# Mutations in a nanobody designed against bacterial glutathione S-transferase

Target, bacterial glutathione S-transferase: MSKIYHIIKAQDWKEAQKVGTYAPESLKNEGFIHFSKADQILGVANSFYKNQNDLLILRVDPDKLKAELKIEPPLEAPMSGVLFPHLYGELNLDAVEGSVNFTMNEDGLFELPADLIG

Starting nanobody, numbered sequentially along the chain: EVQLVESGGGLVQPGRSLTLSCAASGFTVSDAAMGWYRQAPGKQRELVAAIWFESKNSADSVKGRFTISRDNAKNSIYLQMNSLRPEDTALYYCAAFMFPINRQYWGQGTQVTVSS

The two are predicted to dock like this:
């Protein structure tokens, strides 16, 4: 199954590694963790993460996830035709294959890191 | 004022092709999740195909036959419909969904009728 991706603050990733699991606020507030398919990363970044710094992208193997993964519309726009991976539980860290820094260019737009997608 | 204007509908024979167009004004199509939806008489409106940045999605019933595309210079989206079947008969709508403000806009629809 194709890899899925998560944009995260570097500080939050560091804290998750200390704790041994990742449970962001979206899990409490929405019931799931937001993920992106490869072809959605830039759309998500440029729509939701503009002007944010110190971001990483996590590359995740969906076959190693312990919680249920659903490919479904966003809650706020159920008729948009856009489907996202949603993880209904904590992210077990052994499913994370790696992380890369994620930054905007001089025009304020995100660009995919060279080594993110194989 | 945001407007979406569909065109290109009509009566076509089964197995033939048709291209729908949706011209947008009041916003830039590359900034939105854009989609084609259809509603047949007595049925619920359903997604046909959607495009958002580089990501595309389409209903299983039209995969391999219908292709959504976007032309940023013309601020338009298109639906190329190949191998049309009678069950594709419906009123086809263009829609735009704006993130993160979560606004949505709909066109008036263009009728596609597939019949011998």
């Amino acid at each position: 199954m194709s890899k899925i991706y998560h944009i995260i603050k570097a500080q939050d990733w560091k804290e998750a590694q200390k704790v041994g699991t990742y449970a962001p606020e979206s899990l409490k507030n929405e019931g799931f963790i937001h993920f992106s398919k490869a072809d959605q990363i830039l759309g998500v970044a440029n729509s939701f993460y503009k002007n944010q710094n110190d971001l990483l992208i996590l590359r995740v193997d969906p076959d190693k996830l312990k919680a249920e993964l659903k490919i479904e519309p966003p809650l706020e726009a159920p008729m948009s035709g856009v489907l996202f991976p949603h993880l209904y539980g904590e992210l077990n860290l052994d499913a994370v294959e790696g992380s890369v820094n994620f930054t905007m260019n001089e025009d304020g737009l995100f660009e995919l890191p060279a080594d993110l997608i194989g | 004022e945001v407007q979406l204007v569909e065109s290109g509908g009509g009566l076509v024979q089964p197995g033939r092709s048709l291209t729908l167009s949706c011209a947008a004004s009041g916003f830039t199509v590359s900034d939105a999740a854009m989609g084609w939806y259809r509603q047949a008489p007595g049925k619920q409106r359903e997604l046909v195909a959607a495009i958002w940045f580089e990501s595309k999605n389409s209903a299983d019933s039209v995969k391999g036959r219908f292709t959504i595309s976007r032309d940023n210079a013309k601020n338009s989206i298109y639906l190329q419909m190949n191998s049309l079947r009678p069950e594709d008969t419906a009123l086809y709508y263009c829609a735009a969904f704006m993130f993160p403000i979560n606004r949505q806009y709909w066109g008036q629809g263009t009728q596609v009728t597939v019949s011998s």

All structures and effects on binding were computed rather than measured, and are best read as plausible estimates.

## Phe53→Tyr and Pro100→Gly

The combination of Phe53→Tyr in CDR2 and Pro100→Gly in CDR3 was predicted to be helpful, and this mutant became the working design. Phe53 had rested against Gly43 in a target helix, whereas tyrosine also reached the neighbouring Leu42. Pro100 had lain against target Phe48, but glycine only grazed that residue and Ser47.

The rest of CDR3 shifted its contacts. Binder Phe97 left target Met79 for Glu76 and Ala77, binder Phe99 exchanged target Ala77 for Val82, and binder Asn102 lost its hydrogen bond to the target Glu76 backbone. A more flexible loop may have settled more comfortably, although neither mutation was tested alone.

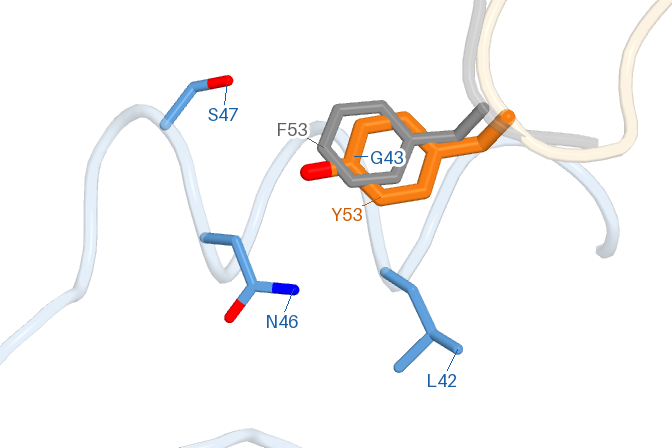
Phe53→Tyr, with the old side chain in gray, the new one in orange, and target Leu42, Gly43, Asn46 and Ser47 in blue. Only one of the repeated predictions is pictured each time, with dashes for its possible hydrogen bonds; the text follows the consensus of the predictions, so the two can differ.

## Phe99→Trp

Phe99→Trp in CDR3 was predicted to be helpful and was carried forward. Phenylalanine had contacted target Phe48, Pro74, Val82 and Phe84. Tryptophan gave up Pro74, kept the others, and added target Glu76 and Ala77, with a hydrogen bond to Glu76. The larger indole probably suited this site because it could cover the hydrophobic patch while offering an NH group to its polar edge.

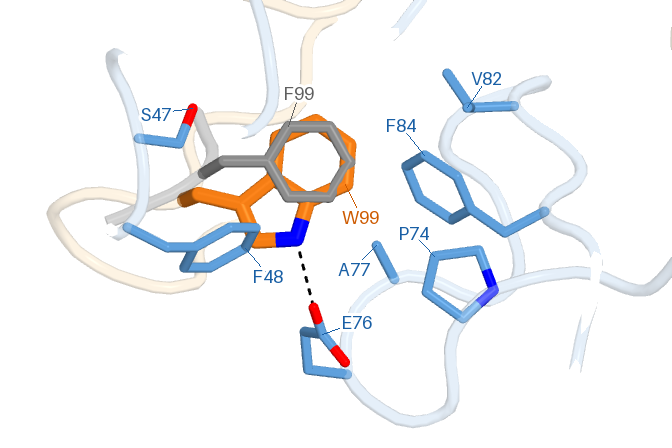
Phe99→Trp among target Phe48, Pro74, Glu76, Ala77, Val82 and Phe84.

## Trp52→Tyr and Tyr53→Arg

Together, the CDR2 mutations Trp52→Tyr and Tyr53→Arg were predicted to be very harmful and were discarded. No reliable complex emerged. Trp52 had spanned target Gln40, Gly43, Val44, Val82 and Phe84, with binder Tyr53 alongside on target Leu42 and Gly43. A smaller ring and a new charge may both have fitted this largely nonpolar surface poorly.

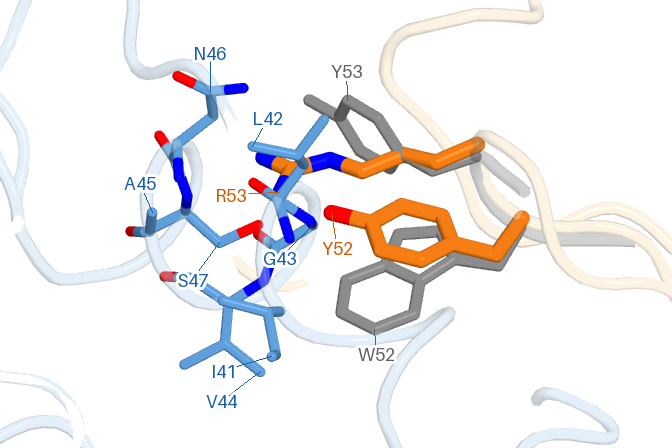
Trp52→Tyr and Tyr53→Arg, laid onto the earlier pose beside target Leu42, Gly43 and Val44.

## Phe97→Tyr

In CDR3, Phe97→Tyr was predicted to be harmless but of no real benefit, so the working design kept phenylalanine. Tyrosine stayed against target Ala77 and Ser80 but no longer touched Glu76. Elsewhere, binder Asn57 gained contact with target Leu83, and binder Trp99 lost target Phe84. The added hydroxyl formed no hydrogen bond to the target, which may explain why the two rings served about equally.

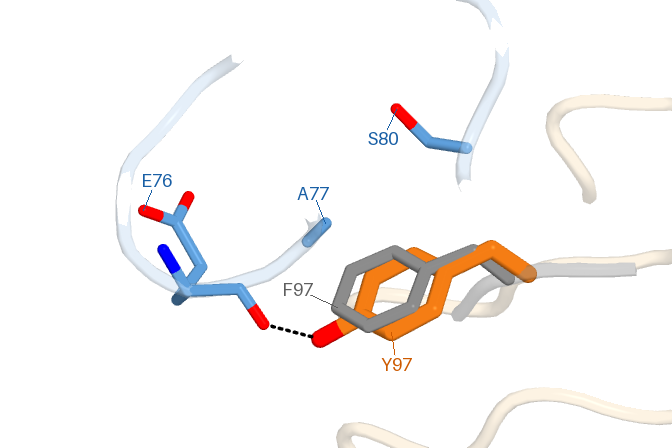
Phe97→Tyr next to target Glu76, Ala77 and Ser80.

## Ser55→Asn and Asn57→Phe

Pairing Ser55→Asn with Asn57→Phe in CDR2 was predicted to be severely harmful. The mutant could not be placed with confidence and was set aside. Ser55 had hydrogen-bonded to target Asp39, and Asn57 to the backbone of target Gly81. A phenyl ring cannot supply the latter bond, a plausible cause, though this pair did not separate the two mutations.

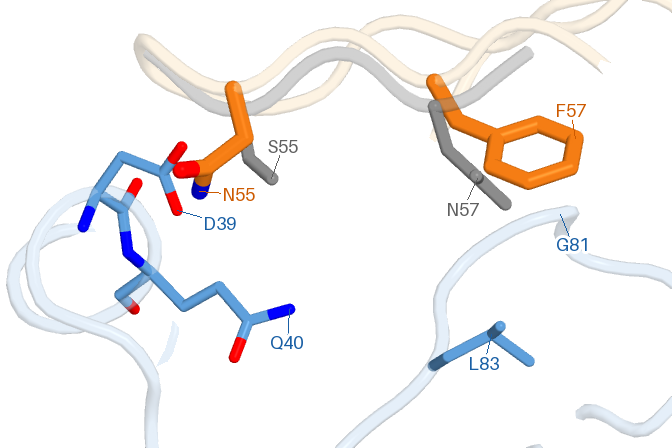
Ser55→Asn and Asn57→Phe, superimposed on the earlier pose near target Asp39, Gln40, Gly81 and Leu83.

## Asn57→Arg and Phe97→Asp

A strongly harmful effect was predicted for Asn57→Arg in CDR2 with Phe97→Asp in CDR3, and neither was kept. The binding mode became uncertain. Arginine may have been too long to reproduce the bond to the target Gly81 backbone. Aspartate removed the ring that had lain on target Glu76, Ala77 and Ser80, and might also have been repelled by that glutamate.

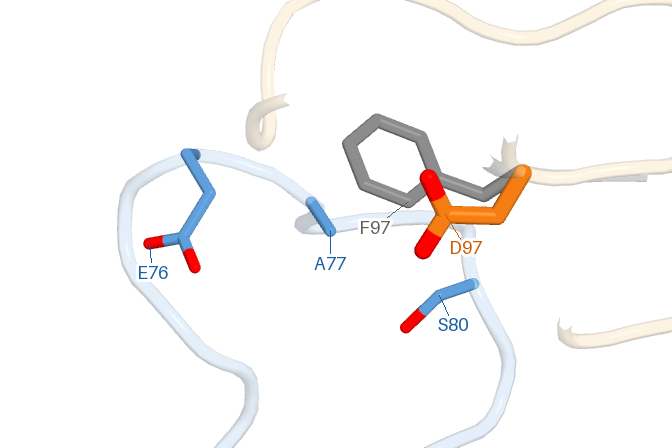
Phe97→Asp, overlaid on the earlier pose with target Glu76, Ala77 and Ser80.

## Ser55→Asp and Phe97→Tyr

Ser55→Asp in CDR2 and Phe97→Tyr in CDR3 were jointly predicted to be helpful, and both entered the working design. Serine had hydrogen-bonded to target Asp39. Aspartate still touched that residue, but formed a salt bridge with target Lys37 and a hydrogen bond with target Gln40. As before, Tyr97 lay against target Ala77 and Ser80, and binder Asn57 picked up target Leu83.

Because Phe97→Tyr alone had made little difference, the gain most likely came from Asp55. Its lysine and glutamine partners apparently outweighed the nearby negative charge of target Asp39.

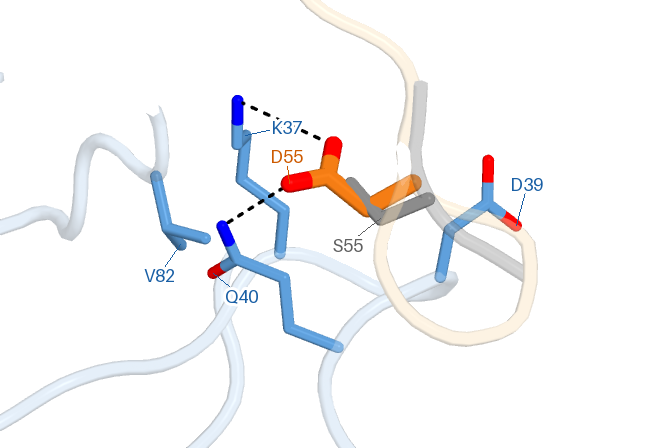
Ser55→Asp with target Lys37, Asp39 and Gln40.

## Gln104→Ala

The single CDR3 mutation Gln104→Ala was predicted to be very harmful and was rejected. Glutamine had leaned on target Met79 and hydrogen-bonded to its backbone. With alanine, no dependable arrangement of the complex was found. A methyl group has neither the reach nor the polar atoms of glutamine, so the mutation probably removed an anchor on this target loop.

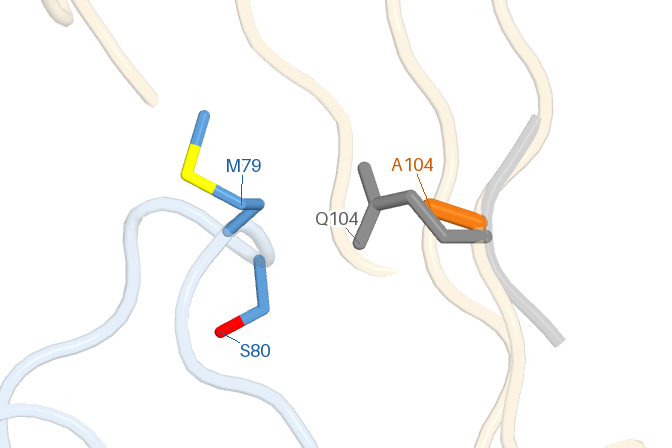
Gln104→Ala, placed on the earlier pose beside target Met79 and Ser80.

## Ala33→Pro and Tyr97→Phe

Combining Ala33→Pro in CDR1 with the CDR3 reversion Tyr97→Phe was predicted to be highly harmful. The mutant had no convincing placement and was dropped. Ala33 had only brushed target Ser80 and Val82, so lost contacts hardly explained the result. Since phenylalanine had been tolerated at position 97, proline was the likelier cause, perhaps through distortion of the nanobody backbone.

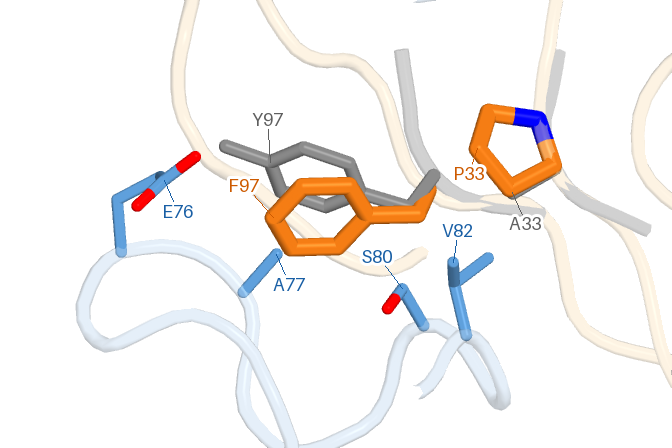
Tyr97→Phe and Ala33→Pro, laid onto the earlier pose near target Glu76, Ala77, Ser80 and Val82.

## Asn57→Phe

On its own, Asn57→Phe in CDR2 was predicted to be severely harmful, so asparagine stayed. It had hydrogen-bonded to the target Gly81 backbone and touched target Leu83, whereas the mutant yielded no trustworthy complex. Despite the nearby leucine, the position seemed to need a compact polar group. This mutation could also have sufficed to explain the earlier loss with Ser55→Asn.

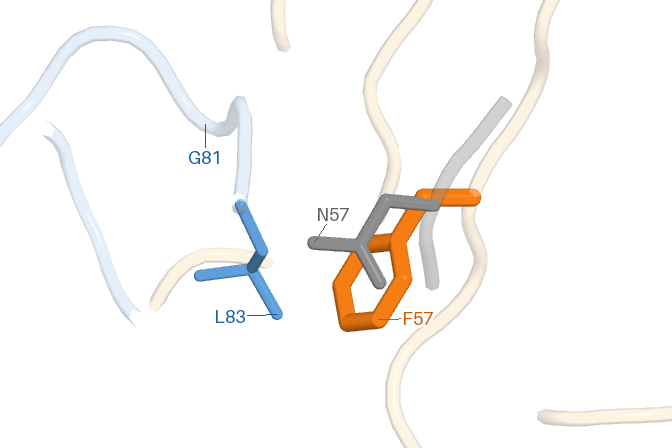
Asn57→Phe, superimposed on the earlier pose with target Gly81 and Leu83.

## Asp55→Ser and Gln104→Phe

Asp55→Ser in CDR2 with Gln104→Phe in CDR3 was predicted to be very harmful, leaving the working design unchanged. Serine regained its hydrogen bond to target Asp39 but gave up the links to Lys37 and Gln40. Phe104 contacted target Met79 and Ser80 without glutamine's backbone hydrogen bond. Binder Tyr37, in the framework, also moved a hydrogen bond from the backbone of target Gly81 to that of Ser80.

The loss exceeded the earlier gain from Asp55, suggesting that Phe104 contributed and that nonpolar contact could not replace the glutamine's bond.

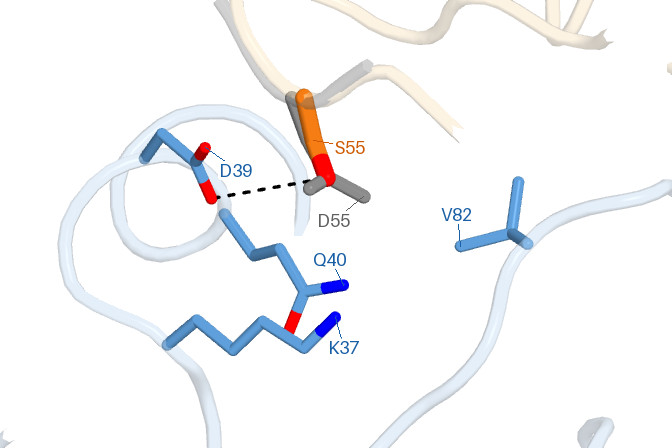
Asp55→Ser beside target Lys37, Asp39 and Gln40.

## Tyr53→Phe and Trp99→Leu

For Tyr53→Phe in CDR2 with Trp99→Leu in CDR3, the predicted effect was strongly harmful. The nanobody's position became uncertain, and the mutant was not retained. Leucine probably could not span target Phe48, Val82 and Phe84 as tryptophan had, and its side chain cannot hydrogen-bond to target Glu76. Phe53 had been tolerated in the starting design, although a contribution from it was not excluded.

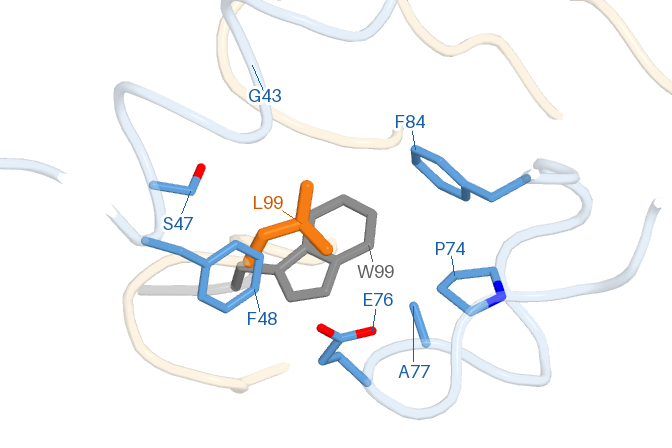
Trp99→Leu among target Phe48, Pro74, Glu76, Ala77 and Phe84.

## Glu54→Lys and Asp55→Leu

The adjacent CDR2 mutations Glu54→Lys and Asp55→Leu were predicted to be highly harmful and were discarded. No reliable interface was modelled. Glu54 had touched target Asp39, while Asp55 had bonded to target Lys37 and Gln40. Leucine can make neither bond, and the new lysine may have been unwelcome near target Lys37, but their shares of the loss remained unresolved.

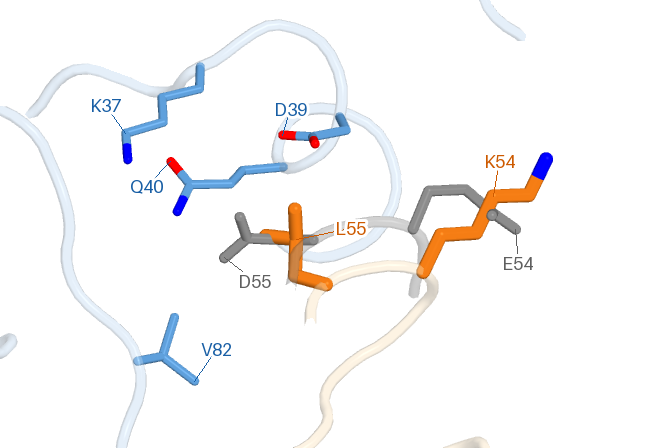
Asp55→Leu and Glu54→Lys near target Lys37, Asp39 and Gln40.

## Trp52→Met and Trp99→Asn

Introducing Trp52→Met in CDR2 and Trp99→Asn in CDR3 was predicted to be severely harmful, and both tryptophans were kept. The mutant lacked a well-defined binding mode. The two indoles had shared target Val82 and Phe84, with Trp52 extending to target Val44 and Trp99 to target Phe48. Smaller side chains presumably left much of this hydrophobic surface uncovered.

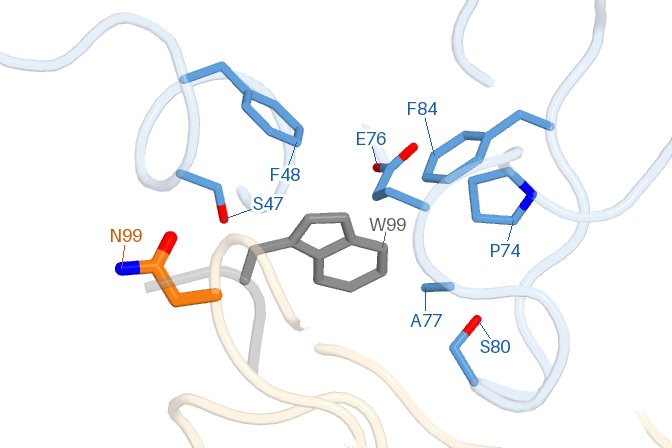
Trp99→Asn, overlaid on the earlier pose with target Phe48, Glu76, Ala77 and Phe84.

## Tyr53→Asn and Trp99→Ile

A very harmful effect was predicted for Tyr53→Asn in CDR2 with Trp99→Ile in CDR3. The mutant could not be positioned reliably and was set aside. Asparagine removed the ring that had rested on target Leu42 and Gly43, while isoleucine lacked the indole's breadth and its hydrogen bond to target Glu76. As with leucine, hydrophobicity alone may have been insufficient at position 99, though neither replacement was tested singly.

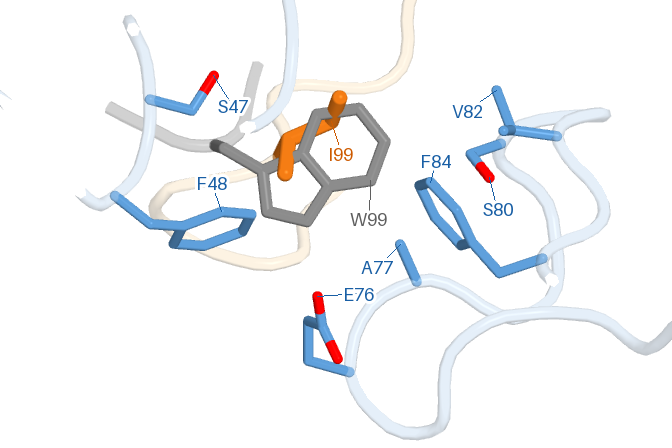
Trp99→Ile, placed on the earlier pose among target Phe48, Glu76, Val82 and Phe84.

## Trp52→Gln

Trp52→Gln in CDR2 was predicted to be strongly harmful and was not adopted. This change alone left no credible complex. Tryptophan had bridged the target helix at Gln40, Gly43 and Val44 to target Val82 and Phe84. Glycine leaves room on a helix for a flat ring to lie close, a fit that flexible, polar glutamine was unlikely to match. The earlier losses involving tyrosine and methionine at this position were consistent with a need for the full indole.

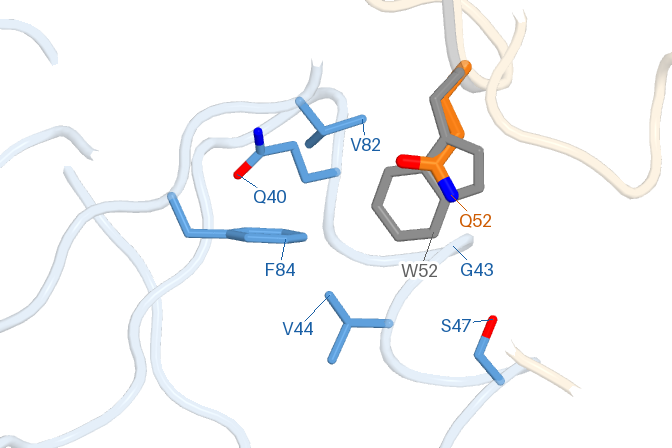
Trp52→Gln, laid onto the earlier pose beside target Gln40, Gly43, Val44, Val82 and Phe84.

## The final design and the target's preferences

The best design carried Phe53→Tyr, Ser55→Asp, Phe97→Tyr, Phe99→Trp and Pro100→Gly. It was predicted to be far better than the starting nanobody, with a confidently modelled interface.

Final nanobody: EVQLVESGGGLVQPGRSLTLSCAASGFTVSDAAMGWYRQAPGKQRELVAAIWYEDKNSADSVKGRFTISRDNAKNSIYLQMNSLRPEDTALYYCAAYMWGINRQYWGQGTQVTVSS

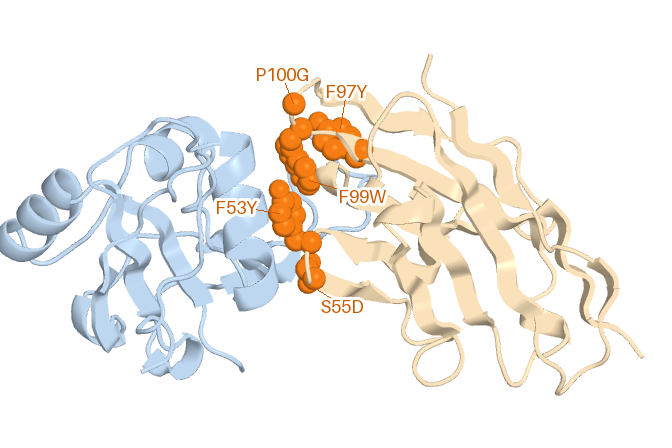
The whole final complex, with the target in pale blue, the binder in pale orange and the side chains that differ from the start as orange spheres.

The predictions favored tryptophans at binder positions 52 and 99, covering the target's hydrophobic surface around Val44, Phe48, Val82 and Phe84. Around this core they favored specific polar partners: aspartate at 55 for target Lys37 and Gln40, asparagine at 57 for the target Gly81 backbone, and glutamine at 104 for the target Met79 backbone. Binder position 97 accepted phenylalanine or tyrosine, while Tyr53 and Gly100 were supported only as a pair. Binder Tyr37, Leu47, Ala50 and Trp106 also met the target loop at Met79 or Gly81, but were never varied.

The clearest changes to avoid, according to the predictions, were a smaller polar residue at binder position 52, a bulky nonpolar ring at 57 and truncation at 104. Evidence from paired mutations also argued against proline at 33, loss of the acidic pair at 54 and 55, a nonpolar ring at 104, and non-aromatic side chains at 97 or 99.